# A helical minibinder for a CGNR zinc finger protein

The site on this CGNR zinc finger domain-containing protein from Lentzea poses a problem of mixed chemistry. Glutamates, which are costly to take out of water, lie among prolines, an alanine and a tryptophan, so a binder has to deal with charged and nonpolar surface together.

Target sequence: MLALDFVNTLTAEEDRLPQWLAEQGLPWSEAVLELRGHVEAAVLAARDGREPDLAPVNAALRGAPAYEVLSWSGSVVRTKEREGDEVTRALAVLAGATADLLTSPAVLKVKTCEGPGCRLLFVPAHPRRRWCDPATCGNRVRVARYYQRHKD

Starting binder, 68 residues: SPEARDALRQKIKELIYEGFKIDYMAFRAIAKATYKGSKIYNFAKRQQKKLVKNFLRKHRLVDAAFAQ

Modelled complex:
């Protein structure tokens, strides 16, 4: 899910937004950085059944509305396009992915990783999954519980 | 004006990002074309890490310069 990938660029250890945007072919701007915080808050509010602040997401969508284009490449292909400068289009793409998540049943299934110090959001494949990566965050919990039982 | 000063600060940071993006993606391509754990792979991954640190440092320096 693109919206969760975007939010998860901010980890407990580092901010990976520059490299993630480069890998997505998206520009960097402070507006994109600011949108990430608004997307996180909106997703968490919607997950919890609280009214999200949709104003920043709607403003980003309005900046570069999507329209459909038909083209020929041996068959007729339908694609979405947006007008405007590169940053305005990037904000609208990320806001569109956010809208897709917020209007999906999946938003109610979003979990925060239970690993110590982890902040990543994910949609679990199984309802009992507690960690974004069981091999890393799950292991940190097991090690912490071991030391808790053997301190003293 | 305050608006023009802020627009210049933003444009400078965006240009710094464009330079970062070119170099970062070049080393990412090198890493993808090599065996994980090889000397070339490890060098490319180290360069990607250095590029991210340098990008963040340059952005902080720009912000500090415009705070005065």
């Amino acid at each position: 899910m693109l919206a969760l990938d975007f939010v998860n660029t901010l980890t407990a250890e580092e901010d990976r937004l520059p490299q993630w945007l480069a890998e997505q072919g998206l520009p960097w701007s402070e507006a994109v950085l600011e949108l990430r915080g608004h997307v996180e808050a909106a997703v968490l509010a919607a997950r919890d059944g609280r009214e999200p602040d949709l104003a920043p997401v709607n403003a980003a969508l309005r900046g570069a509305p999507a329209y459909e284009v038909l083209s020929w490449s041996g068959s007729v292909v339908r694609t979405k396009e947006r007008e405007g400068d590169e940053v305005t289009r990037a904000l609208a793409v990320l806001a569109g992915a956010t809208a897709d998540l917020l209007t999906s049943p999946a938003v109610l299934k979003v979990k925060t990783c239970e690993g110590p110090g982890c902040r990543l959001l994910f949609v679990p494949a199984h309802p009992r999954r507690r960690w974004c990566d069981p091999a890393t965050c799950g292991n940190r919990v097991r090690v912490a519980r071991y030391y808790q039982r053997h301190k003293d | 004006s305050p608006e023009a000063r802020d627009a210049l600060r933003q444009k400078i940071k965006e240009l710094i990002y464009e330079g970062f993006k070119i170099d970062y993606m070049a080393f990412r391509a090198i890493a993808k074309a090599t065996y994980k754990g090889s000397k070339i792979y490890n060098f490319a991954k180290r360069q990607q890490k250095k590029l991210v640190k340098n990008f963040l440092r340059k952005h902080r320096l720009v912000d500090a310069a415009f705070a005065q």

All structures and binding outcomes here are computational predictions, and none comes from an assay. Each step edits the template, meaning the best design so far, and is compared with it.

## The middle of helix 1

Step 1. With F20S, the binder is predicted to hold the target far less firmly. In the template, F20 on the binder's first helix rests against target P18 and Q19. The variant has no reliable bound arrangement, so its contacts cannot be read, but a small polar serine plausibly leaves that surface uncovered.

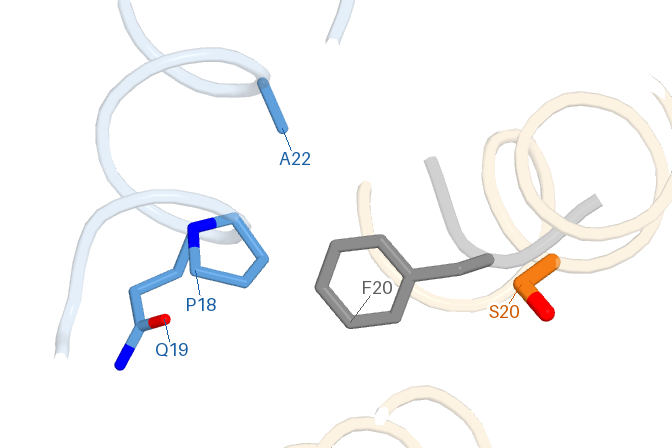
F20S overlaid on the template's pose near target P18, Q19 and A22, with the old side chain gray, the new one orange and target residues blue. Here and below, any dashes link polar atoms that lie close in one sampled model; the text counts only contacts that most of the models share.

Step 2. Y17E on the target: a large predicted impairment. Binder Y17 lies against target P18, P27 and W28 and hydrogen-bonds to the backbone of A22 and L26. The variant finds no convincing placement. Glutamate lacks both the ring and the hydroxyl donor, and would bring charge into a largely nonpolar niche.

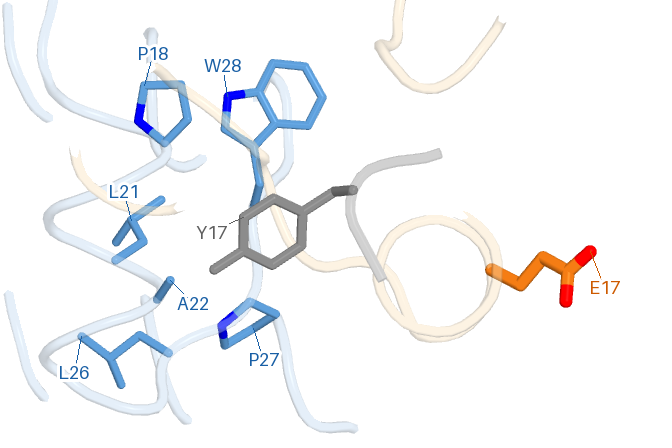
Y17E overlaid on the template's pose among target P18, A22, L26, P27 and W28.

Step 3. In terms of predicted binding, F20T+Y24T makes the binder far inferior to the template. Binder Y24, a turn beyond F20, covers target Q19 and E23 and hydrogen-bonds to E23. Threonines are short and suit helices poorly, which may explain why no dependable complex emerges. The two effects cannot be separated.

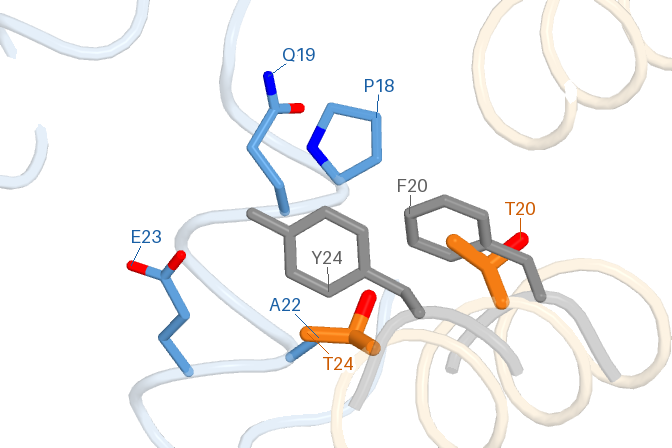
F20T+Y24T overlaid on the template's pose beside target P18, Q19, A22 and E23.

Step 4. The Y17G+R28Y variant is built from the template and is computed to be much the weaker binder. Glycine removes the side chain at 17, while tyrosine cannot reproduce binder R28's salt bridge to target E23. The docking is uncertain, and either loss could contribute.

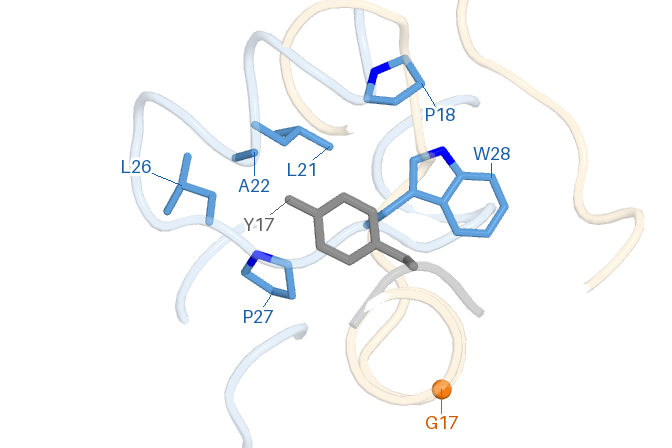
Y17G overlaid on the template's pose near target P18, A22, P27 and W28.

## Along helix 1, between target E30 and P18

Step 5. Logged K13Q. Predicted affinity for the target: worsened. Binder K13 lies along target W28 and forms a salt bridge with E30, whereas glutamine only grazes E30. Binder H59 gains a hydrogen bond to W28, and Y17 trades its backbone partner L26 for P18, but these shifts apparently do not replace the lysine's charge and packing.

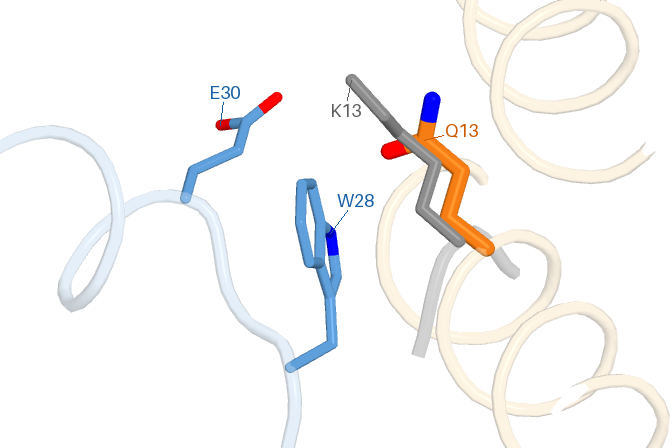
K13Q beside target W28 and E30.

Step 6. Taken alone, the F20V variant may well bind far less tightly than the template, by prediction. Valine keeps the position nonpolar, yet again there is no trustworthy bound model. Together with serine and threonine, this suggests that covering target P18 takes the reach or flat face of a ring.

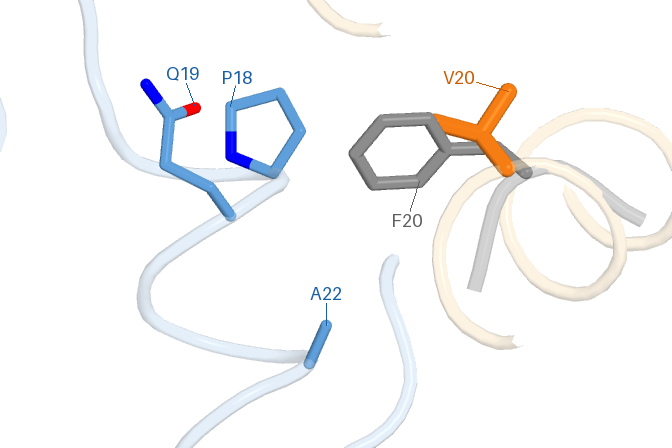
F20V overlaid on the template's pose near target P18, Q19 and A22.

Step 7. With R9L, the binder is expected to hold the target much less firmly. The arginine's salt bridge to target E30 disappears, and leucine makes no lasting contact. Since no other contact changes, this charge pair seems to matter greatly.

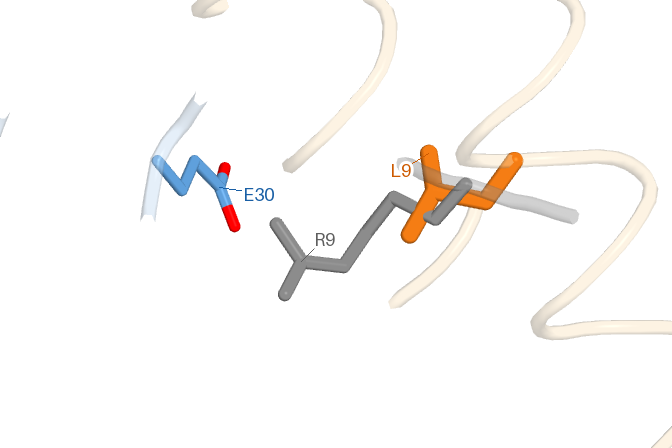
R9L near target E30.

Step 8. Y17V+R28Y on the target: a probable large impairment in the model, with no settled binding position. Valine offers some nonpolar surface but cannot hydrogen-bond to the target backbone as Y17 does. Binder R28's pairing with target E23 is also given up, so neither edit is isolated.

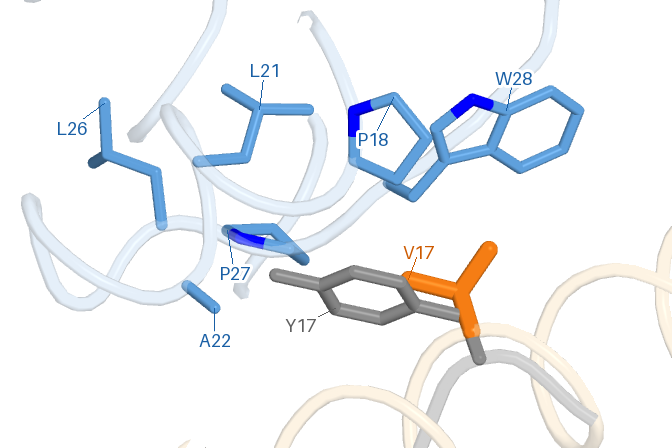
Y17V overlaid on the template's pose among target P18, A22, P27 and W28.

Step 9. For binding the target, the predictions put Q10M+E14K below the template. Binder Q10 hydrogen-bonds to target E30, which methionine merely brushes. Binder E14 has a faint contact with target W28, and lysine there keeps no regular partner. The lost hydrogen bond is a possible cause, though the edits come together.

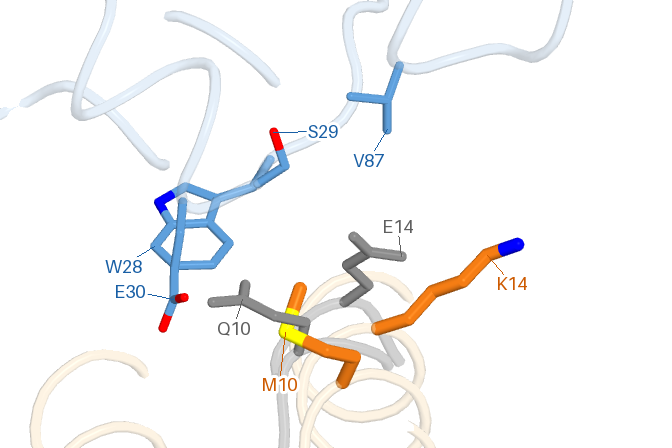
Q10M+E14K near target W28, S29, E30 and V87.

## Around target W28 and E30

Step 10. The L56Q+H59F variant, built from the template, is the stronger binder by prediction. On helix 2, L56 skims target P18, and its replacement skims target D15. F59 sits against target W28 as the histidine did, perhaps suiting the indole better because it is less polar.

Elsewhere, binder Y17 switches a backbone hydrogen bond from target L26 to P18, F20 leaves target Q19, and F55 leaves target W28. The contacts do not clearly explain the gain or assign it to one edit. Both edits enter the template.

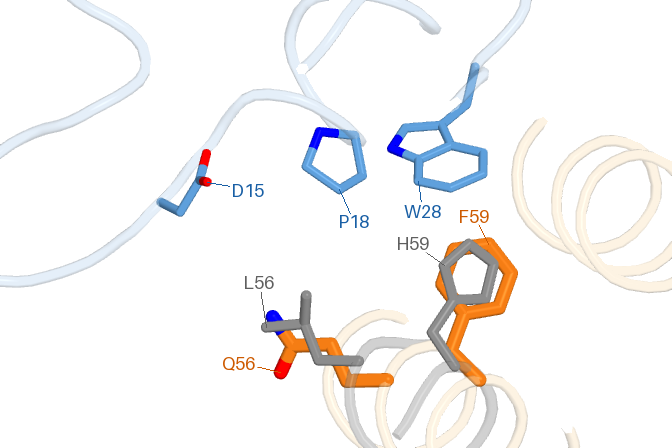
L56Q+H59F beside target D15, P18 and W28.

Step 11. Logged Q10K. Computed affinity for the target: improved. In the current template Q10 hardly reaches target E30. Lysine settles against it, and binder E14 gains contact with target S29. No new salt bridge appears, but extra positive charge near the glutamate plausibly helps. Q10K is carried forward.

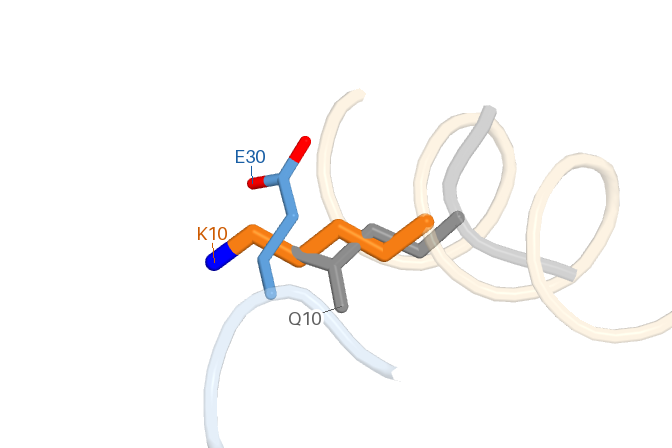
Q10K beside target E30.

## The target's glutamates and helix 1

Step 12. The R9F+R28V variant may well bind far less tightly than the template, according to the model. The binder loses its salt bridges from R9 to target E30 and from R28 to target E23, and neither replacement stays in touch with the target. Binder E14 also leaves target S29. Step 7 suggests that losing R9 could suffice, so R28's share is unknown.

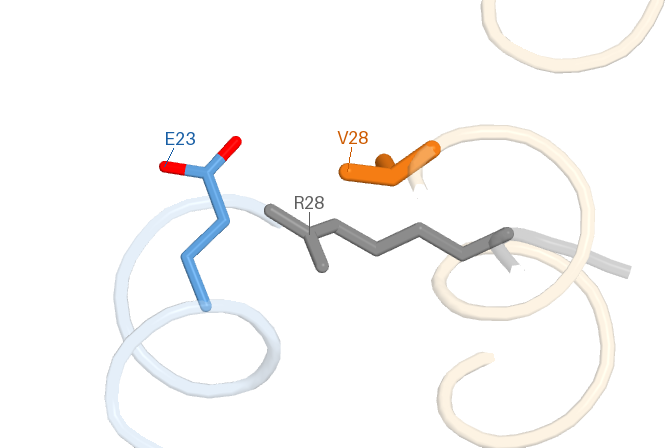
R28V near target E23.

Step 13. With K21H+Y24W, the binder is predicted to hold the target less firmly. In this template, binder K21 rests on target A22 and forms a salt bridge with E86. Histidine keeps A22 and adds G25, but loses the bridge. Tryptophan at 24 retains contact with target Q19 and A22 and the hydrogen bond to E23, yet no longer packs against E23. Either loss may outweigh binder F20's renewed contact with Q19.

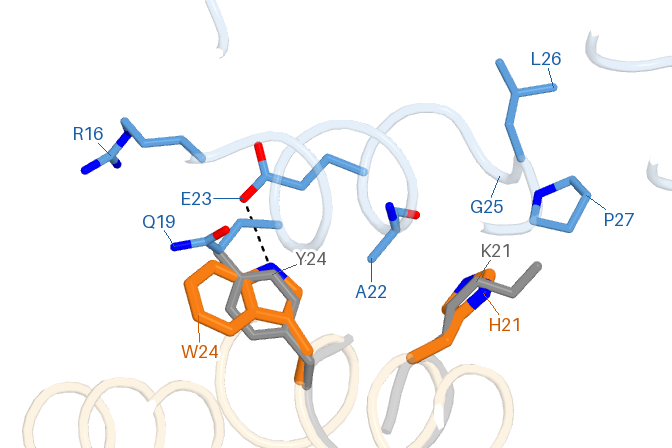
K21H+Y24W near target Q19, A22, E23 and G25.

Step 14. K10P+K13P on the target: a large computed impairment. Binder P10 has no persistent contact, and P13 still meets target W28 but cannot pair with E30. Even the unedited R9 loses its bridge to E30. Prolines remove both positive charges and, lacking backbone NH groups, probably distort helix 1.

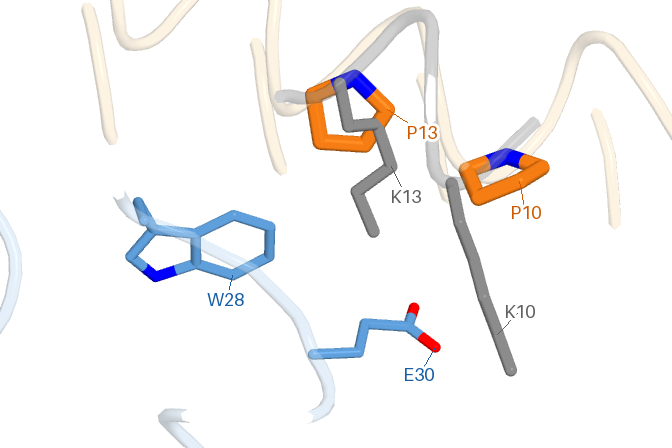
K10P+K13P near target W28 and E30.

## Helix 2 over target P18 and Q19

Step 15. In terms of modelled binding, V52A leaves the binder inferior to the template. Valine presses against target Q19, which alanine scarcely reaches. Binder F20 regains Q19, but K21 loses its bridge to target E86, Y24 leaves target A22, and Y17's hydrogen bond moves from target P18 back to L26. Valine's bulk may help seat the neighboring helix.

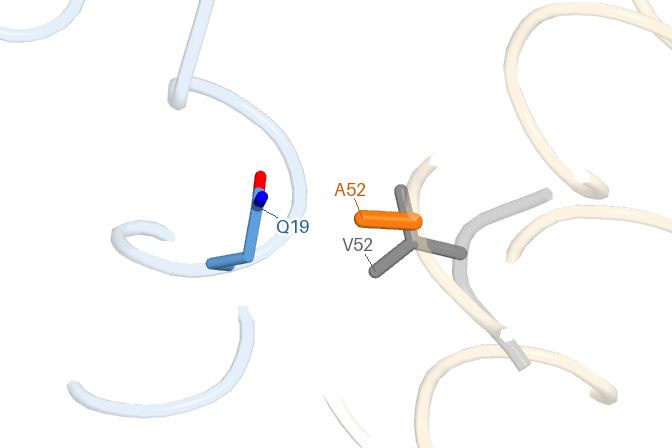
V52A beside target Q19.

Step 16. The V52A+F55Y variant, made from the template, is predicted to be the weaker binder. Binder Y55 keeps the phenylalanine's contact with target P18 and adds a hydrogen bond to W28. However, A52 again falls short of target Q19, and the bridge from binder K21 to target E86 is again absent. F55Y does not restore the template's level, and its effect alone is untested.

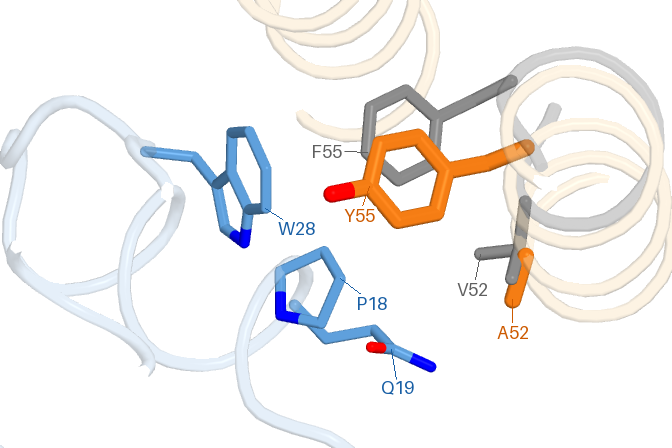
V52A+F55Y beside target P18, Q19 and W28.

## The whole interface

The best design is the template from step 11, carrying Q10K+L56Q+H59F. It is predicted to bind far better than the start, and its interface is modelled with confidence.

Final sequence: SPEARDALRKKIKELIYEGFKIDYMAFRAIAKATYKGSKIYNFAKRQQKKLVKNFQRKFRLVDAAFAQ

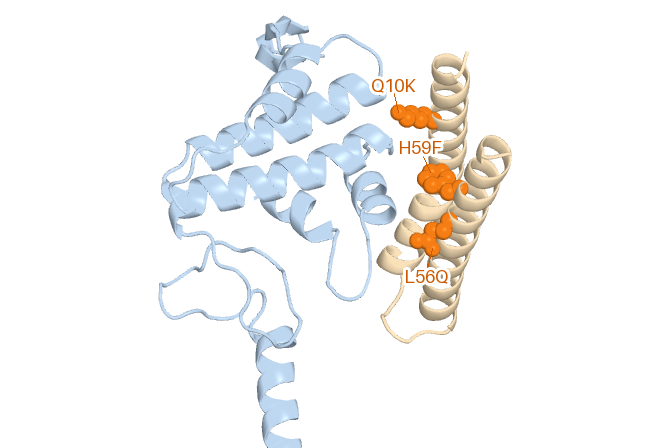
The final complex, with the target pale blue, the binder pale orange and the side chains that differ from the start as orange spheres.

The predictions favor an aromatic center on helix 1. Binder Y17 supplies a ring for target P18, P27 and W28 and a hydroxyl for the backbone, while F20 covers P18. They also favor long, positive side chains facing target E30, namely binder R9, K10 and K13. Binder K21, Y24 and R28 serve target E86 and E23, although these positions are only tested in paired edits. On helix 2, the favored design keeps valine at 52 against target Q19 and combines Q56 with F59, whose ring meets target W28.

The predictions argue against small or acidic replacements for the central rings, neutral residues at binder 9 or 13, alanine at 52, and prolines within helix 1. Binder E18 and D63 remain near the like charges of target E86 and E30, and whether changing them would help is untested.